# Substitutions in a minibinder against a DUF1877 family protein

The target is a DUF1877 family protein from Bacteroidales.

Target sequence: MGMLGVYMLTDENTMNILSDNDNLFEAVENYGEEKTTISYGIDKLWDGLHFLLTDKSSQEPIEGEPLSEAVVGVHVLDCKSFIAYTAPYEIHTIIKALNEVDIDTLITKMNLSKFRKAKIYPNIWVKKNEEQLKKELKQEFFNLKTFYEKALNSQTGVLVSIY

Starting minibinder sequence: GLPNYQRKAFEKIPEFIAFFAAQRPKIEELEVQVAAEEAAQEADLGNLVQTDAEEQVDRYFFLSSRLQKRIRARERYLAQ

Predicted complex (target, then binder):
């Protein structure tokens, strides 16, 4: 069991079509399962990455902060499920911010006690996991950055769903 | 004008407010269970476990924080 994050390349026409569905969650789920949909799964690490980049839990999203919006999306589309969208014209700002991140410094200074005190999801922020968590968070940072680069090159937005 | 996906999200805000209000009593009950589970795990921080109660409480607050963001976005849009 767990809350798994998925990012999907989605142009605005497709986003409007999905939003015309009375059940947006079902529409997004079906869209993400289509074999032609370009997607990236961040597994359960979205909250940890948000905290690493912003010093805030995903329960405290920072409006207008590209590093927060890169992880949780710009435009909240549903609150009964975690669905948000970043439009194509907003992608370049997110990529610029991600390019300015010194990920090696953030990983070197990473403090597991702060993650536990902030109750970062999931409950895994303990010493025995430290080397693996650092490795995975660095990898997911680059995976997310690469995914936004795909969105820019394809002139699409990015749809995020956390199941 | 707003893209359709944004306009529809703004129109749903009252429905979302009602949704979280209806869930609140269950979440408060689950928070008591989470506190008890955390106290039981306190002596063994090396083997922390994400429980079902923790998962549900976390999901509630991840989603409800998104509602606040949407409300503020609508307020900013209407102020223009």
């Amino acid at each position: 069991m767990g809350m798994l994050g998925v990012y999907m390349l989605t142009d605005e026409n497709t986003m409007n079509i999905l939003s015309d569905n009375d059940n947006l969650f079902e529409a997004v789920e079906n869209y993400g399962e289509e074999k032609t949909t370009i997607s990236y799964g961040i597994d359960k690490l979205w909250d940890g990455l948000h905290f690493l980049l912003t010093d805030k839990s995903s329960q405290e999203p920072i409006e207008g902060e590209p590093l927060s919006e890169a992880v949780v999306g710009v435009h909240v589309l549903d609150c009964k499920s975690f669905i948000a969208y970043t439009a194509p014209y907003e992608i370049h700002t997110i990529i610029k911010a991600l390019n300015e991140v010194d990920i090696d410094t953030l990983i070197t200074k990473m403090n597991l006690s702060k993650f536990r005190k902030a109750k970062i999801y999931p409950n895994i922020w303990v010493k025995k996991n430290e080397e693996q968590l650092k490795k995975e968070l660095k990898q997911e940072f680059f995976n997310l950055k690469t995914f936004y680069e795909k969105a820019l090159n394809s002139q699409t937005g990015v749809l995020v769903s956390i199941y | 004008g707003l893209p359709n996906y944004q306009r529809k999200a703004f129109e749903k805000i009252p429905e979302f407010i009602a949704f979280f209000a209806a869930q609140r009593p269950k979440i408060e009950e689950l928070e008591v269970q989470v506190a008890a589970e955390e106290a039981a795990q306190e002596a063994d921080l090396g083997n922390l476990v994400q429980t079902d109660a923790e998962e549900q409480v976390d999901r509630y607050f991840f989603l409800s924080s998104r509602l606040q963001k949407r409300i503020r976005a609508r307020e900013r849009y209407l102020a223009q």

All structures and binding outcomes described here come from computation rather than experiment.

## The second helix and its approaches

The first candidate carries Arg59Ile/Phe62Arg in the binder's second helix. Arg59 rests on target Met3 and hydrogen-bonds to the backbone of Tyr163, while Phe62 sits among target Met3, Trp46, Asp47, Ser58, Gln59 and Tyr121. Predicted binding is much weaker, and the starting design remains the running best. Ile59 keeps only Met3; Arg62 forms a salt bridge with Asp47 but leaves Met3, Ser58 and Tyr121. A charged side chain probably suits this partly aromatic site poorly, although either substitution could contribute.

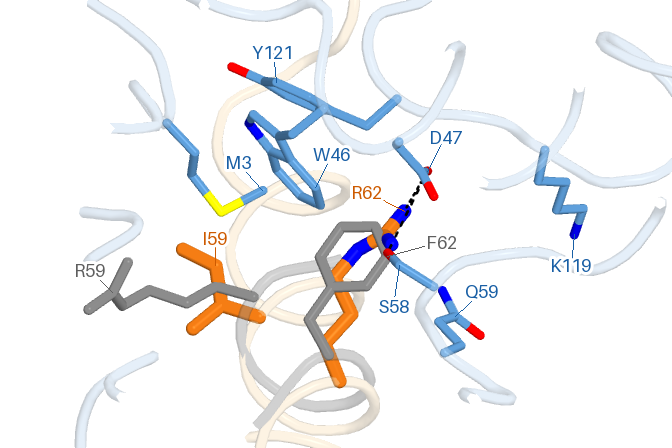
Phe62Arg and Arg59Ile, with old side chains in gray, new ones in orange, and target residues including Met3, Trp46 and Asp47 in blue. Throughout, dashed lines are the polar contacts of just the one model drawn; the discussion ignores those that don't recur across predictions.

Asp52Tyr changes a second-helix residue with no persistent partner on the target. Predicted binding is essentially unchanged. Tyrosine finds no lasting partner either, which may explain the indifference.

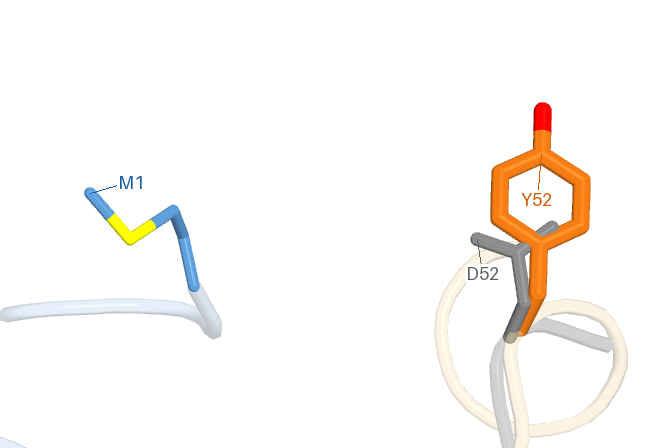
Asp52Tyr, shown with target Met1.

Glu55Lys/Arg66Glu reverses two charges on the same helix. Binder Glu55 lies against target Met1 and Tyr121, hydrogen-bonding to Tyr121 and the Met3 backbone, while Arg66 touches target Val76 and Phe82. By the model, this candidate is less likely to bind. Glu66 keeps both neighbours, but Lys55 retains only Met1. Lysine cannot accept hydrogen bonds as glutamate does, a plausible cause that the pair does not isolate.

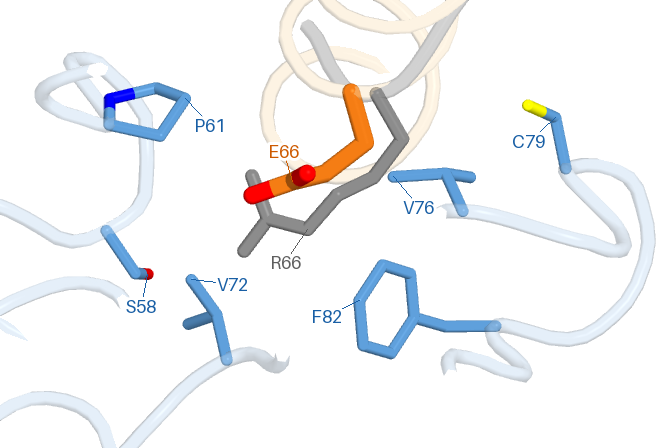
Arg66Glu among target Pro61, Val72, Val76 and Phe82.

In the first helix, Gln41Tyr replaces a residue that only grazes target Asn123. The prediction hardly moves. The ring makes no stable contact, so little seems to be gained or lost.

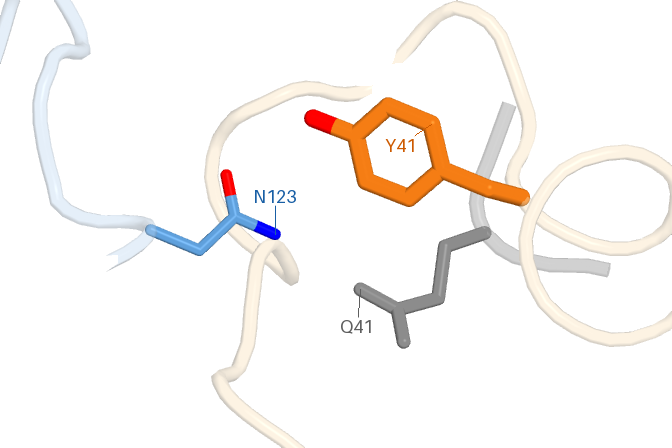
Gln41Tyr, shown with target Asn123.

Asn47Met/Glu55Trp alters a loop residue that brushes target Lys128, together with the glutamate bonded to target Met3 and Tyr121. Binding is predicted to be far weaker. Met47 has no regular partner, and Trp55 leans on target Met1 and Gly2 without either hydrogen bond. Binder Gln50 also loses target Pro122 and Asn123, suggesting that one or both substitutions unsettle the loop.

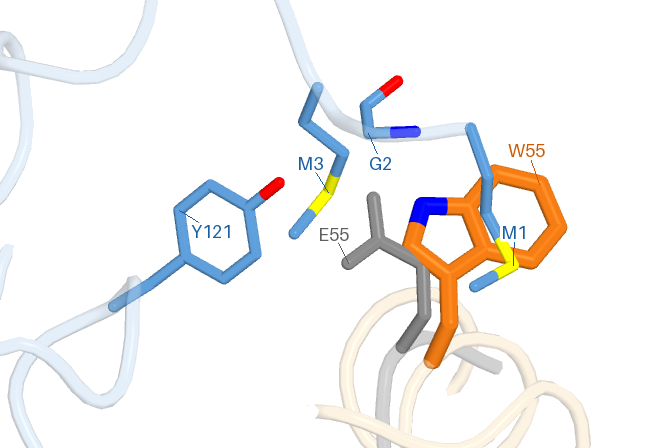
Glu55Trp with target Met1, Gly2, Met3 and Tyr121.

## Around target Glu63 and the His75–Lys80 segment

Still on the starting design, Arg76Lys exchanges a second-helix residue that forms a salt bridge with target Glu63. The candidate is about as likely to bind, by the model. Lysine keeps the bridge, although binder Lys69 and Arg72 lose their contacts with Glu63. Either positive side chain appears adequate.

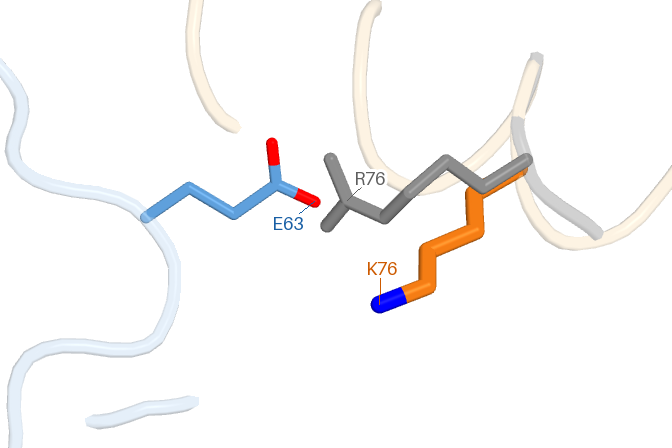
Arg76Lys beside target Glu63.

Gln6Leu/Phe19Leu modifies first-helix residues that touch target His75 and Lys80, respectively. Modelled binding stays level. Each leucine keeps its predecessor's partner, perhaps because these contacts need only a modest nonpolar surface. The salt bridge from binder Glu15 to Lys80 disappears without evident net cost.

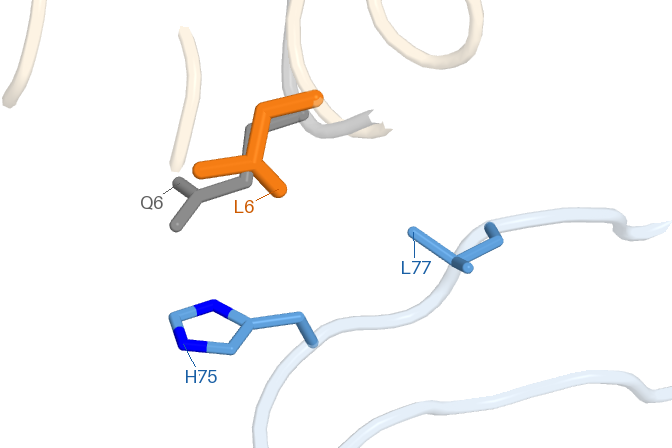
Gln6Leu with target His75 and Leu77.

The next candidate is Tyr5Trp/Phe20Ile, also in the first helix. Tyr5 hydrogen-bonds to target Glu12 and nestles against Met15, Leu77 and Tyr85, while Phe20 covers target Cys79. No appreciable change in binding is predicted. Trp5 preserves the tyrosine's contacts and adds target His75, which binder Gln6 gives up, and Ile20 scarcely reaches Cys79. Both substitutions may be tolerated, or their effects may cancel.

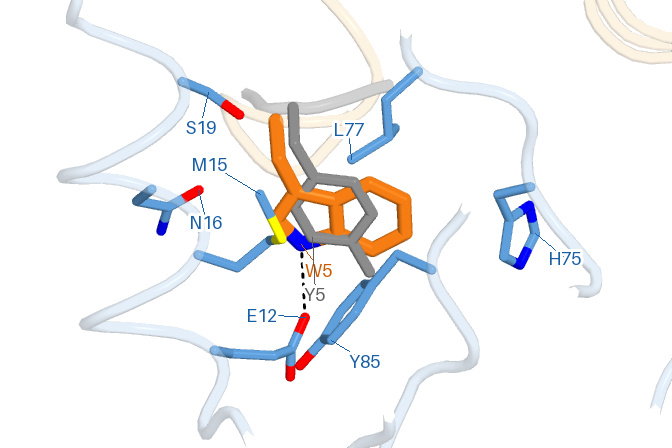
Tyr5Trp among target Glu12, Met15, His75, Leu77 and Tyr85.

## Polar and aromatic contacts along both helices

Glu55Asp/Lys69Thr shortens two binder side chains: the glutamate bonded to target Met3 and Tyr121, and a lysine that touches target Glu63 and Val76 and bonds to the Gly73 backbone. Predicted binding is comparable to that of the running best. Asp55 only skims Met1 and Tyr121, while Thr69 keeps its packing and hydrogen-bonds to Glu63 instead. The glutamate's bonds thus seem dispensable here, perhaps because the negative charge remains or because threonine compensates.

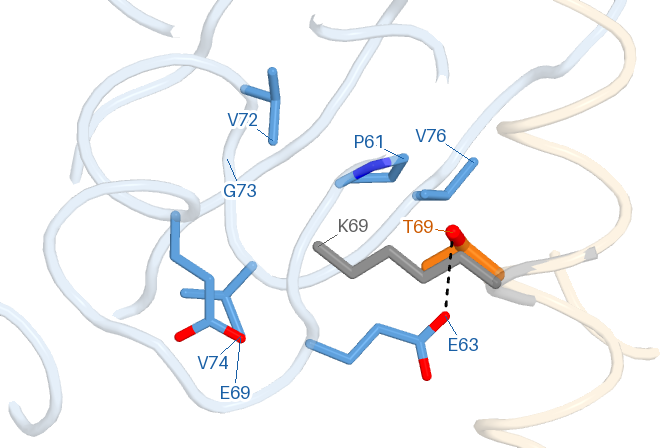
Lys69Thr with target Glu63, Gly73 and Val76.

Asp52Tyr/Glu55Ser revisits the binder's unengaged position 52 and removes the acid that faces target Met1, Met3 and Tyr121. The model makes this candidate less likely to bind. Neither new residue holds a contact, and binder Asp58 loses Tyr121. Since Asp52Tyr alone is neutral, the short, uncharged serine is the likelier cause.

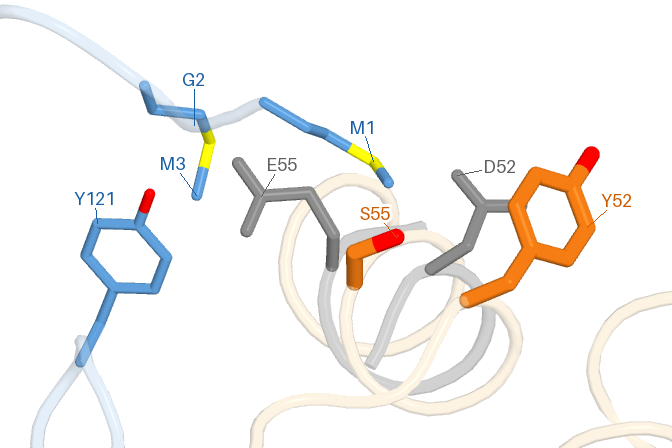
Glu55Ser and Asp52Tyr with target Met1, Gly2, Met3 and Tyr121.

Phe16Tyr adds a hydroxyl to a first-helix ring lying across target Asp78, Cys79 and Lys80. Computed binding is much the same. Tyrosine keeps that packing and gains a hydrogen bond to Asp78, while binder Arg59 loses its bond to target Tyr163. The new bond may do little more than repay the cost of displacing water.

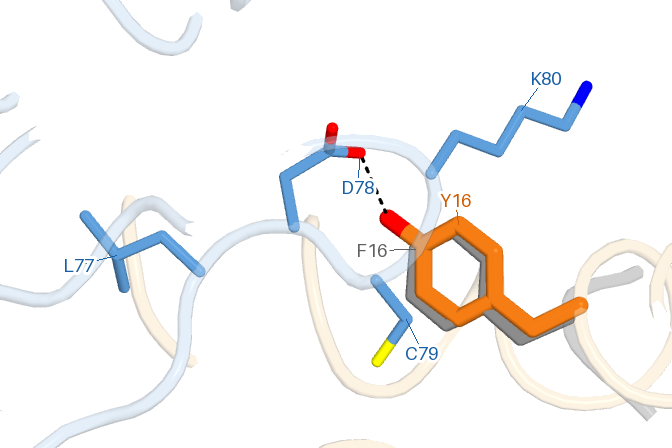
Phe16Tyr against target Leu77, Asp78, Cys79 and Lys80.

Glu55Asp/Phe62Tyr shortens the acid bonded to target Met3 and Tyr121 and extends the ring beside target Trp46 and Asp47. Predicted binding is weaker, so the starting design is still the running best. Asp55 bonds only to Tyr121, and Tyr62 keeps the ring's contacts while adding a hydrogen bond to Asp47. These contacts do not readily explain the decline. Aspartate is tolerated alongside Lys69Thr, which casts suspicion on the hydroxyl, but neither substitution is tested alone.

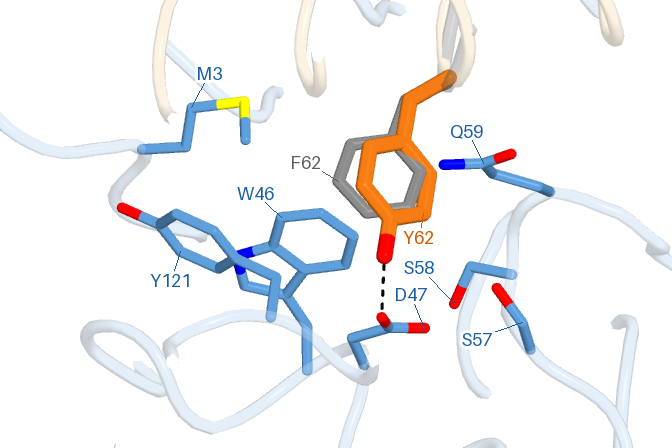
Phe62Tyr among target Met3, Trp46, Asp47, Gln59 and Tyr121.

## Around target Gln59, Cys79 and Phe82

Glu54Met/Phe61Asn changes two second-helix residues, the first in marginal contact with target Asn123 and the second resting on target Gln59. Predicted binding is stronger, and this candidate becomes the running best. Both new residues keep the same limited contacts. Elsewhere, binder Phe62 exchanges target Met3 and Asp47 for Ile162, and binder Arg66 gains a bond to the backbone of target Glu60 as Arg59 loses its bond to Tyr163. These shifts offer no clear explanation, and neither substitution can be credited separately.

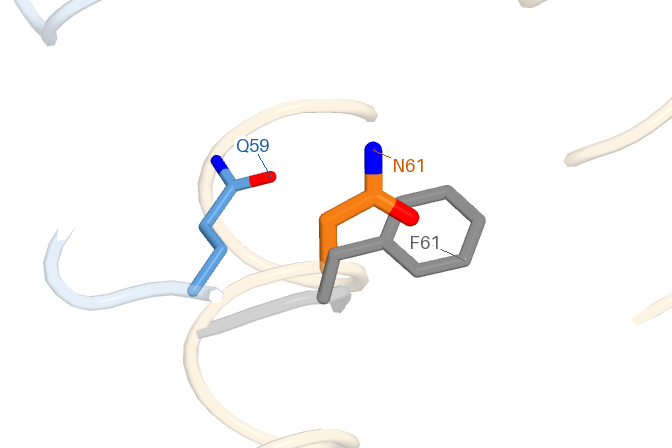
Phe61Asn beside target Gln59.

On this new background, Phe20Leu replaces the first-helix ring that covers target Cys79. The predicted likelihood of binding is similar, and Phe20 stays. Like isoleucine earlier, leucine makes only glancing contact, suggesting that close packing here contributes little.

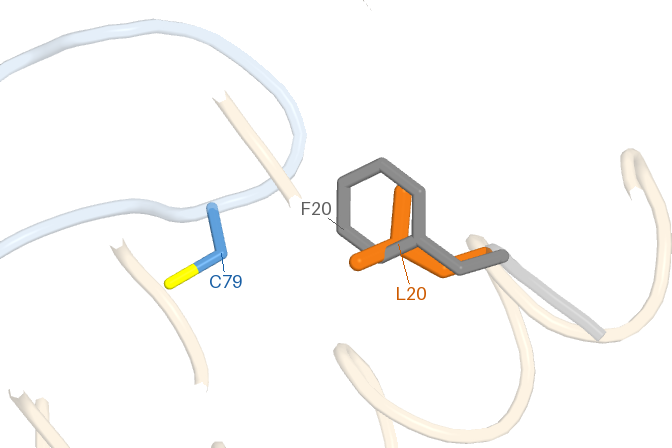
Phe20Leu near target Cys79.

Arg66Met replaces a second-helix arginine that, in the running best, lies on target Val76 and Phe82 and hydrogen-bonds to the backbones of Ser58 and Glu60. By the model, the candidate is more likely to bind, and the substitution is kept. Met66 gives up the hydrogen bonds but adds target Pro61 and Val72 to its packing, and binder Lys69 settles against target Pro61, Glu63 and Val76. A flexible, uncharged side chain probably fits this hydrophobic patch better than a guanidinium group, which is costly to withdraw from water.

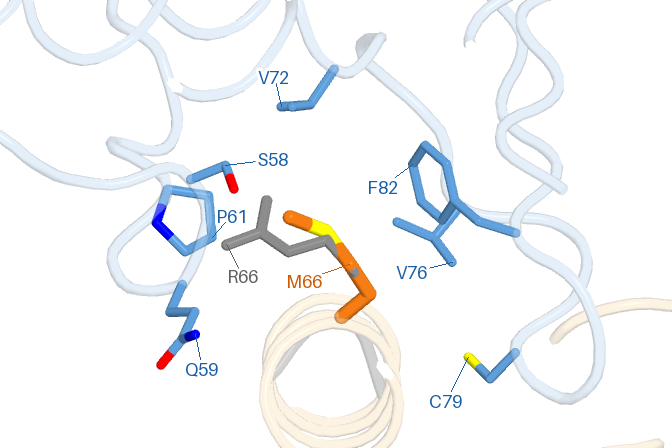
Arg66Met among target Pro61, Val72, Val76 and Phe82.

## The interface as a whole

The best design overall carries Glu54Met/Phe61Asn/Arg66Met. Its predicted binding is much stronger than that of the starting design, and its interface is modelled with confidence.

Final sequence: GLPNYQRKAFEKIPEFIAFFAAQRPKIEELEVQVAAEEAAQEADLGNLVQTDAMEQVDRYNFLSSMLQKRIRARERYLAQ

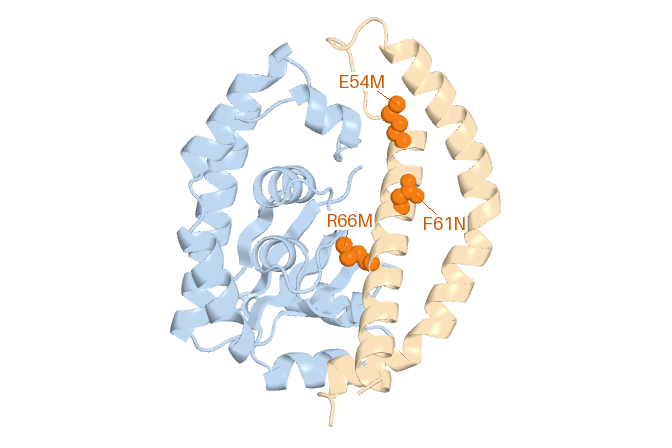
The whole final complex, with the target in pale blue, the binder in pale orange and the Glu54Met/Phe61Asn/Arg66Met side chains as orange spheres.

The predictions favor a nonpolar centre on the binder's second helix. The clearest evidence is for methionine at position 66, against target Pro61, Val72, Val76 and Phe82. Phenylalanine appears preferred at 62, beside target Trp46, and an acid at 55, where glutamate reaches the target's N-terminus and Tyr121. Met54 and Asn61 are favored as a pair, for reasons that remain unclear.

Around this centre, binder positions 5 and 16 make broad contacts and accept the alternative aromatic rings tried. Positions 19 and 20 tolerate aliphatic side chains, and position 76 can offer either arginine or lysine to target Glu63. Tyrosine at the peripheral positions 41 and 52 brings no predicted benefit.

The predictions argue against lysine, tryptophan or serine at binder position 55 and arginine or tyrosine at 62, with Ile59, Glu66 and Met47 also suspect, although each is seen only in a double substitution. On this surface, they favor matching nonpolar side chains to nonpolar patches over simply adding hydrogen bonds.